Researcher: The target is a thiol-disulfide isomerase or thioredoxin from Lentibacillus.

Target sequence: MKLRDQMPGLEGATDWLNSKPLSKTNWIGEVPVLVYFWSVSCETCKNAIPKLNQLYNSYDGRLAMIAVHMPRTQGDYERAEVRRSAEAHHISQPILIDNDHQLTSRFKTRYVPAFYLFDQDGRLRHKHSGHGGIRTLERRISKIITEIN

Starting binder: SKLLKLINRLLKRAIKRQDKFAEYADEAFEEEDEENDEAEEAYSEVKEPFAERINFLEELRDEVRKQ

The predicted pose of the binder on its target:
């Protein structure tokens, strides 16, 4: 994905946890959206989740957040393991299970964790992969929210 | 196993190197306007090799654990 690209569609999920199936039209014109990719087998992803939960809760609906589970090892395909891990790490945001790599393919995600920040018009404003960069991500979120007001 | 211990040592080292680099990268891009698309693309490209190595080592560890 390139900066300023439109947010890809969310169709083709294997399952949704913590939410009914959502569409990007739920947020375009309303709030910025953070989409992040994680795997049960990804320790650096799970190390980032507490801060992501804090960000989700602190914006209280002014930031949409979707946790996309991308399997990369055989055990990652077990939906029960995804649910157990999400509960253990207190993920309350919507979770999209992407066992067929539909979203992974549309986003062109290669490595987890991966972060995609879209503004309220659904345009990509920030992206990166790998451990760290949460402070930079938070600053971008804050800037976009200030722009809306 | 000795192989698992080696993989875990390599993984710990890779994470520490990424943490150190992320600190420098965050400082280097701290003054950048988020409207600078070229800087945002560069930030992503610079971080990707670290993610690749950590993902590879985690996947290798899972494969060895199955055996």

All structures and binding outcomes here are computed predictions, and none has been measured.

What does Q18Y, in the binder's first helix, do?

Modeller: It is predicted to strengthen binding, and becomes the reference for the next step. Gln18 lies against the target's Gly130 and His131, hydrogen bonding to the His131 backbone. Tyr18 bonds to the Ser129 backbone instead and extends the contact to Gly132. A flat ring probably suits this loop because glycines leave the backbone exposed.

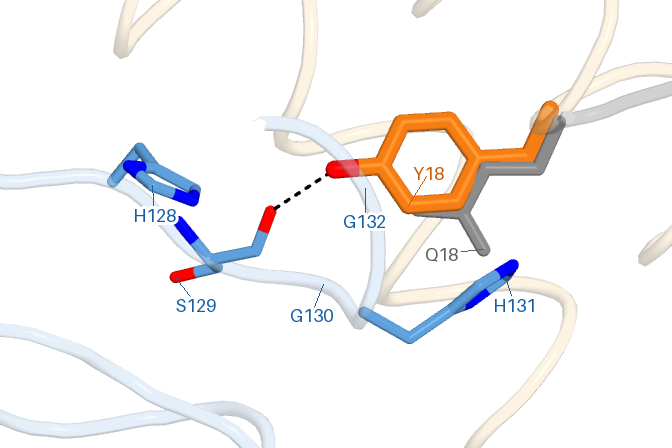
Q18Y beside target Ser129 to Gly132, with the old side chain gray, the new one orange and target residues blue. The close-ups each come from a single predicted structure, whose polar contacts are dashed; the text follows the consensus of the predictions, so the two can differ.

Researcher: What about Y18Q/D37F/K47Q/E59Y?

Modeller: That ranks lower, so the reference stays. The reversal at position 18 gives up the Gly132 contact, and Phe37 cannot keep the aspartate's salt bridge to target Arg4. Gln47 only grazes target His128, and Tyr59 loses target Arg72. Undoing the tyrosine probably contributes, though the other effects cannot be separated.

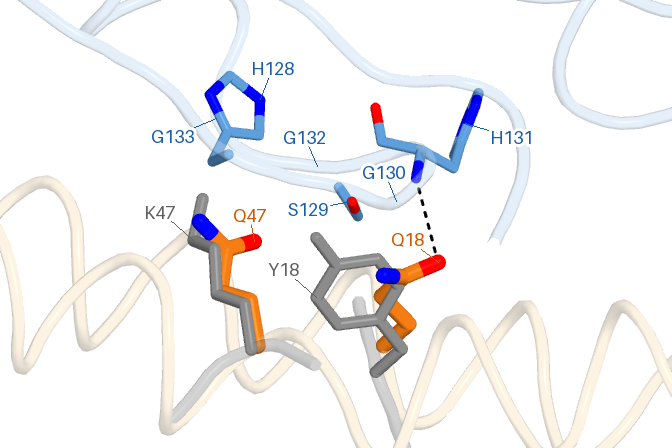
Y18Q and K47Q with target His128 to Gly133.

Researcher: How does E34D/E58L/R61A/D62W fare?

Modeller: It ranks far lower, and the binder cannot be placed reliably. In the reference, binder Glu34 pairs with target Arg125 and Lys143, while binder Glu58 pairs with Arg72 and accepts backbone hydrogen bonds from target Glu43 and Thr44. Leucine can do neither job, but any of the substitutions could share the blame.

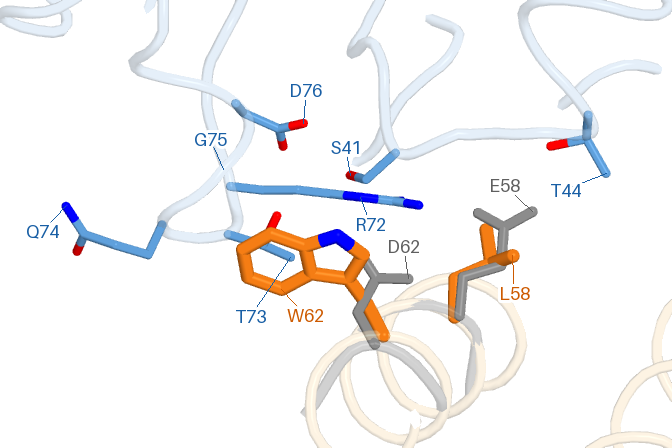
E58L and D62W laid onto the earlier pose, near target Ser41, Thr44, Arg72 and Thr73.

Researcher: And E40Y/I54V/E58K?

Modeller: It is expected to hurt badly, again with no dependable placement. Binder Glu40 ordinarily hydrogen bonds to target His126 and pairs with Arg140, and tyrosine removes that charge. Lys58 would bring a positive charge toward target Arg72. Both are plausible causes, while binder Ile54 has little contact to lose.

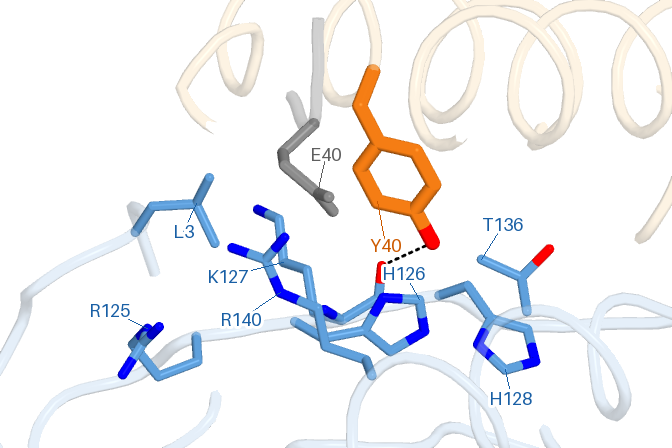
E40Y with target Leu3, His126 and Arg140.

Researcher: What happens with Y43S/K47A/E48R/N55T in the second helix?

Modeller: Predicted binding weakens greatly. Arg48 replaces a salt bridge to target Arg110 with a like-charge encounter. Thr55 loses the asparagine's hydrogen bonds to target Arg72 and the Val112 backbone, and the smaller Ser43 and Ala47 let go of target His128. No single loss is isolated.

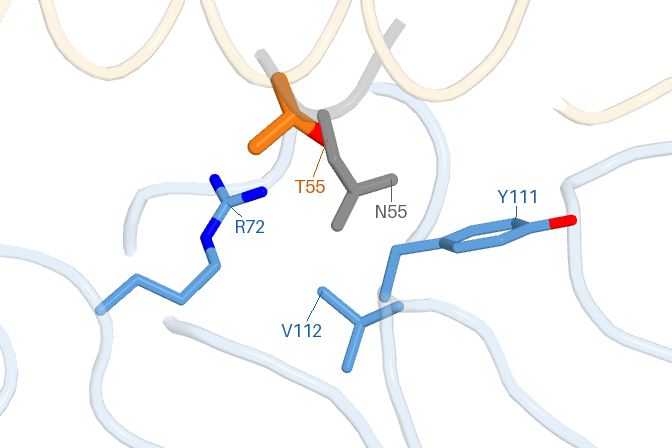
N55T with target Arg72, Tyr111 and Val112.

Researcher: What does A51M do by itself?

Modeller: It ranks far lower. Ala51 touches target Ser129, and methionine also reaches Tyr111 and Gly130. However, binder Tyr18 loses its Ser129 hydrogen bond and Gly132 contact, and binder Asp26 loses its bond to Thr136. In these surroundings, the extra bulk may disturb how the first helix sits.

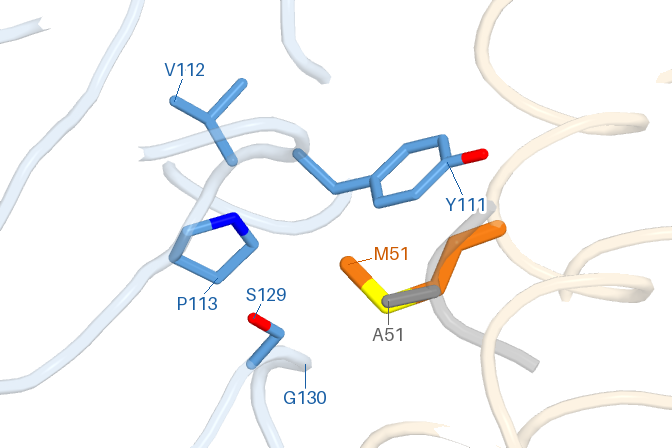
A51M with target Tyr111, Ser129 and Gly130.

Researcher: How about D26Q/E35Y/D37Y/E40N?

Modeller: The set is predicted to weaken binding sharply. Binder positions 37 and 40 still touch target Leu3, but lose their salt bridges to Arg4 and Arg140 and the hydrogen bond to His126. Gln26 drops the bond to target Thr136. Tyr35 gains one to target Glu147, but stripping acids from beside an arginine-rich surface probably costs more.

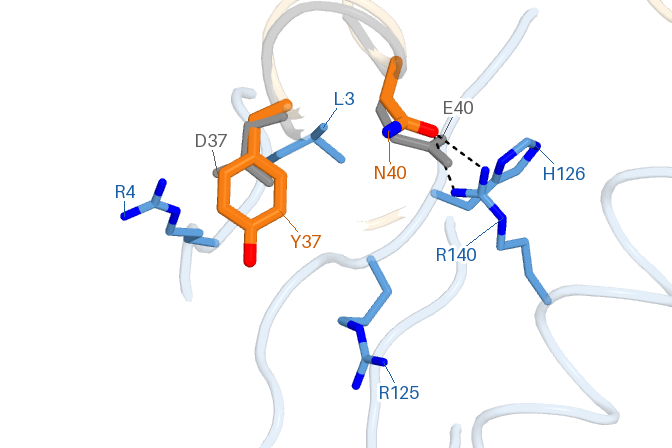
E40N and D37Y with target Leu3, Arg4, His126 and Arg140.

Researcher: And E52M/I54H/E59D?

Modeller: This ranks lower. His54 gains a hydrogen bond to target Thr44, and Asp59 a salt bridge to Arg72. Against that, Met52 loses the glutamate's bond to target Tyr111, binder Ile15 leaves Thr44, and binder Tyr18 loses Ser129 and Gly130. The new polar contacts may come at the first helix's expense.

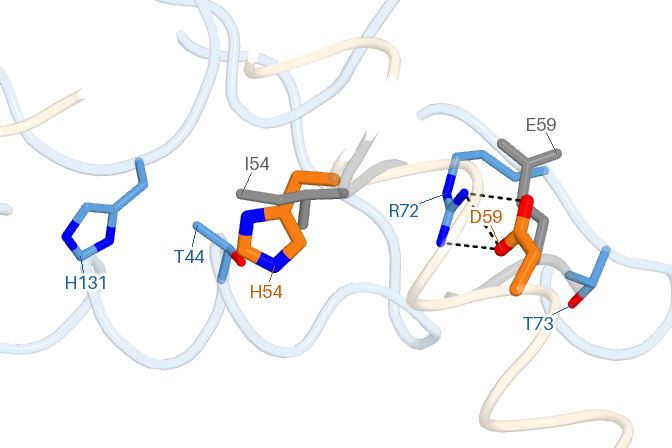
E59D and I54H with target Thr44, Arg72, Thr73 and His131.

Researcher: What about E48Y alone?

Modeller: It is expected to hurt. Tyrosine still rests against target Tyr111 but forfeits the salt bridge to Arg110. Binder Glu52 and Glu58 also lose hydrogen bonds, to target Tyr111 and Thr44 respectively. The ring seems a poor trade for the acid here.

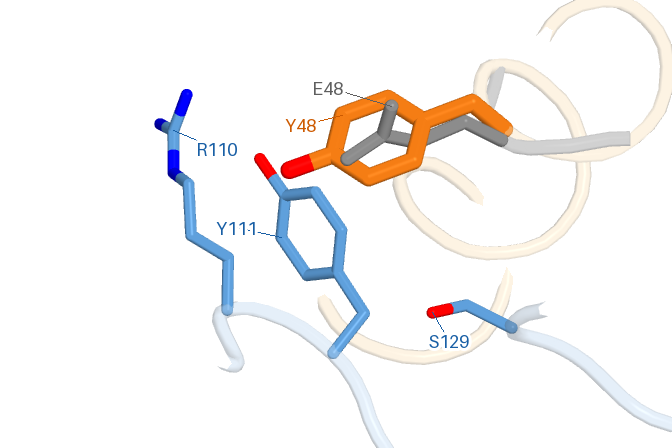
E48Y with target Arg110, Tyr111 and Ser129.

Researcher: And E58M alone?

Modeller: Predicted binding is far weaker, with no trustworthy arrangement of the complex. Methionine has similar reach, but cannot pair with target Arg72 or replace the carboxylate's bonds to the backbone of target Glu43 and Thr44. Those residues begin a helix, where free backbone NH groups welcome a negative charge. This suggests that Glu58 anchors the binder, and its loss could suffice to explain both earlier sets that replace it.

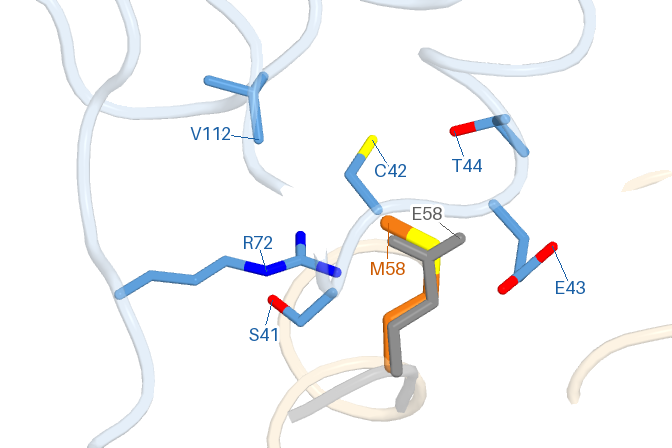
E58M laid onto the earlier pose, with target Cys42, Glu43, Thr44 and Arg72.

Researcher: Where does E35D/Y43S/D62L land?

Modeller: It ranks about level, so the reference still carries only Q18Y. Asp35, in the binder's loop, trades proximity to target Glu147 for a salt bridge to Arg4, and Leu62 keeps the contact with target Thr73. Ser43 gives up the tyrosine's contacts with target His126, His128 and Thr136, and binder Glu48 loses its Arg110 pairing. Gains may offset losses, but Tyr43 appears dispensable.

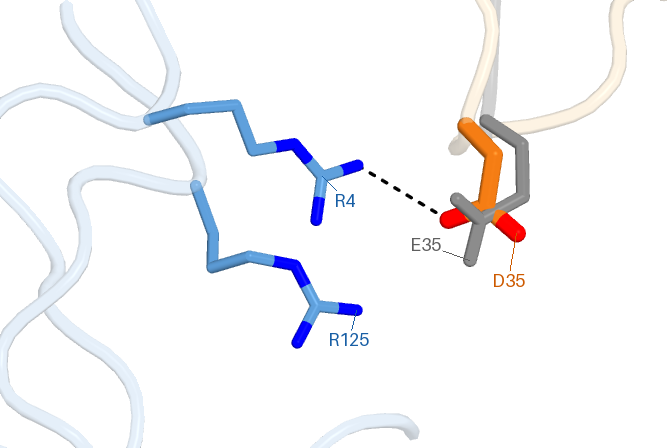
E35D with target Arg4 and Arg125.

Researcher: What does K47S/A51M/D62V give?

Modeller: It is predicted to strengthen binding, and all three substitutions enter the reference. Ser47 withdraws from target His128, Val62 stays against Thr73, and Met51 again reaches Tyr111, Ser129 and Gly130. This time binder Tyr18 gains hydrogen bonds to the backbone of target His131 and Gly132. Since A51M alone ranks far lower, its company matters. Shortening Lys47, a helical turn away, may make room, though Val62 could also contribute.

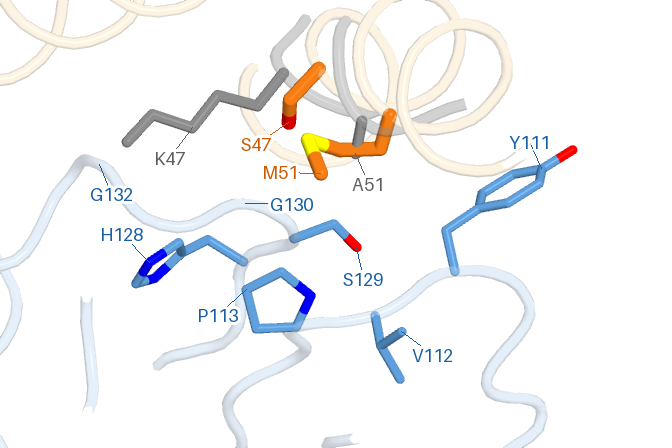
A51M and K47S with target Tyr111, His128, Ser129 and Gly130.

Researcher: How does E30G/E48W/E58Q/E59V compare with that?

Modeller: It ranks much lower. Gly30 loses a salt bridge to target Arg135, and Trp48 loses one to Arg110. Gln58 hydrogen bonds to target Thr44 and Arg72, but lacks the glutamate's charge and backbone bonds. Val59 keeps the existing contacts, so the lost acids are the likelier cause.

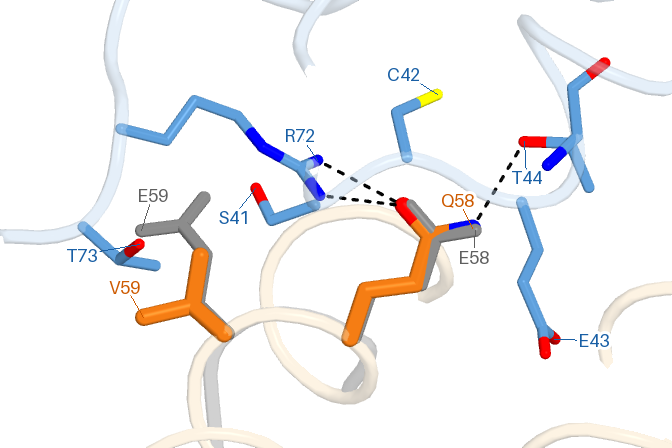
E58Q and E59V with target Glu43, Thr44, Arg72 and Thr73.

Researcher: And D26W/E30W/N55D?

Modeller: These are expected to hurt severely, and the binder docks differently. Its Asp26 and Glu30 had held target Thr136 and Arg135, whereas the tryptophans lie along Ser129 to Gly133. Position 55 leaves target Arg72, Tyr111 and Val112 to pair with Arg4 and Arg140. Those salt bridges belong to another pose, so they do not add to the original interface.

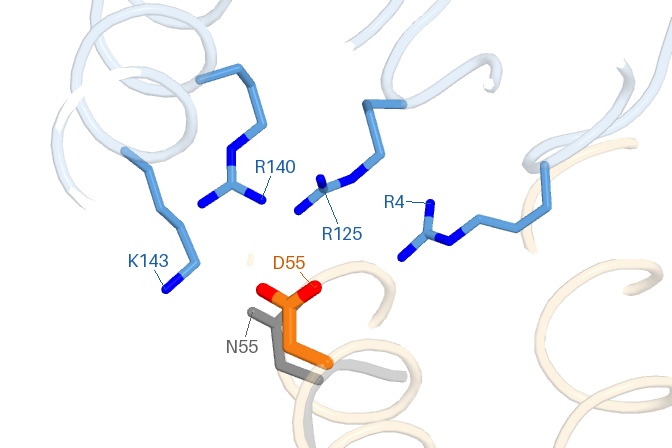
N55D with the old binder laid onto the new pose, near target Arg4, Arg125, Arg140 and Lys143.

Researcher: What about F29L/A42L/Y43F/E59I?

Modeller: This ranks higher and becomes the reference. Leu29 keeps contact with target Thr136, though a backbone hydrogen bond to Arg139 goes. Ile59 lies against target Arg72 and Thr73, as the glutamate did. Phe43 leaves target His128, and binder position 42 makes no lasting contact before or after. Binder Glu35 gains contact with Arg140, but the contacts do not clearly explain the improvement.

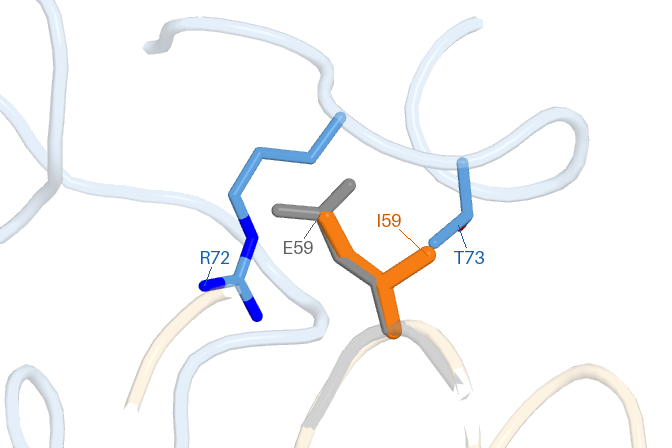
E59I with target Arg72 and Thr73.

Researcher: What does E23Q change?

Modeller: Predicted binding is essentially unchanged, and the substitution is not kept. Binder Glu23 only brushes target Arg135, and glutamine has no regular partner. This peripheral charge seems to matter little.

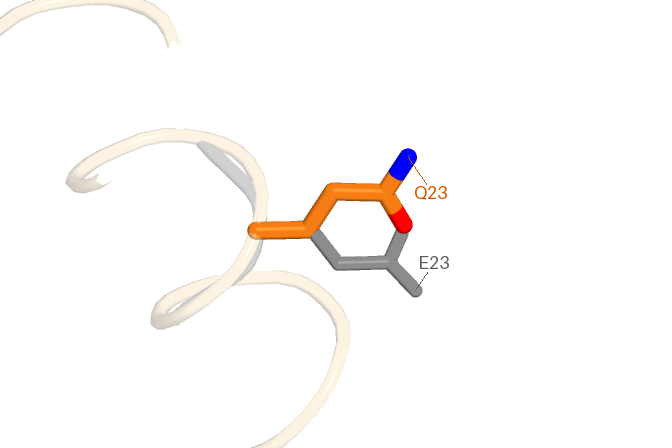
E23Q, with no target residue near enough to be drawn.

Researcher: And D19E/E41A/E58A?

Modeller: It is predicted to weaken binding greatly, so the reference stands. Glu19 keeps the hydrogen bond to target His131. Ala41 loses both the salt bridge to target Lys127 and the hold on Leu3, while Ala58 retains only a faint contact with Arg72. This fits the other replacements of Glu58, and leaves the cost of E41A unresolved.

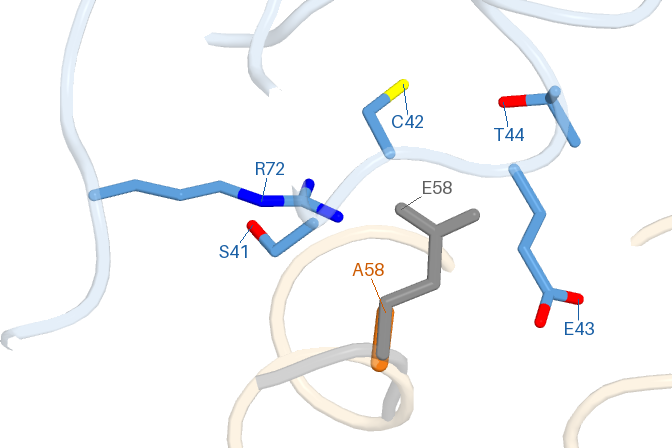
E58A with target Cys42, Glu43, Thr44 and Arg72.

Researcher: Which design is best overall?

Modeller: The one carrying Q18Y/F29L/A42L/Y43F/K47S/A51M/E59I/D62V ranks far above the start, with a confidently predicted interface.

Final binder: SKLLKLINRLLKRAIKRYDKFAEYADEALEEEDEENDEAEELFSEVSEPFMERINFLEILRVEVRKQ

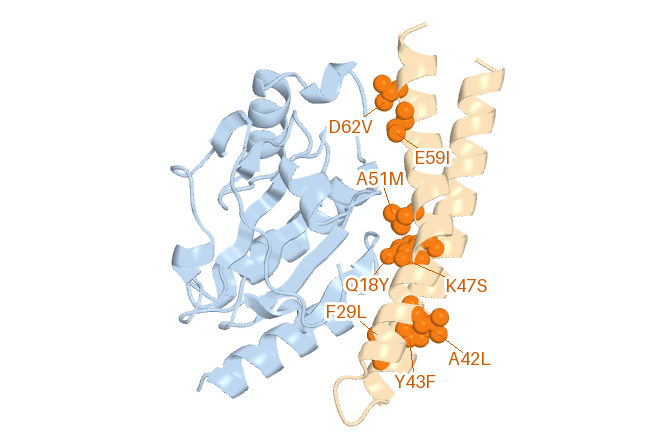
The whole final complex, with the target pale blue, the binder pale orange and side chains that differ from the start as orange spheres.

Researcher: What does this target want from a binder?

Modeller: The predictions favor well-placed acids. The clearest is binder Glu58, facing target Arg72 and the backbone of Glu43 and Thr44, followed by Glu48 beside target Arg110. Evidence from combined substitutions also favors keeping the binder's Glu30, Asp37, Glu40 and Glu41, opposite target Arg135, Arg4, Arg140 and Lys127 respectively, and its hydrogen bonding Asp26 and Asn55.

They also favor tyrosine at binder position 18, against the target's Ser129 to Gly132 stretch. Methionine at 51 is favored only in company, here with Ser47 and Val62. Branched hydrophobic side chains are accommodated at 59 and 62, near target Thr73, while binder positions 23 and 43 appear tolerant.

The predictions argue against replacing Glu58, putting positive charges opposite the target's arginines, or trading salt-bridging acids for aromatic bulk.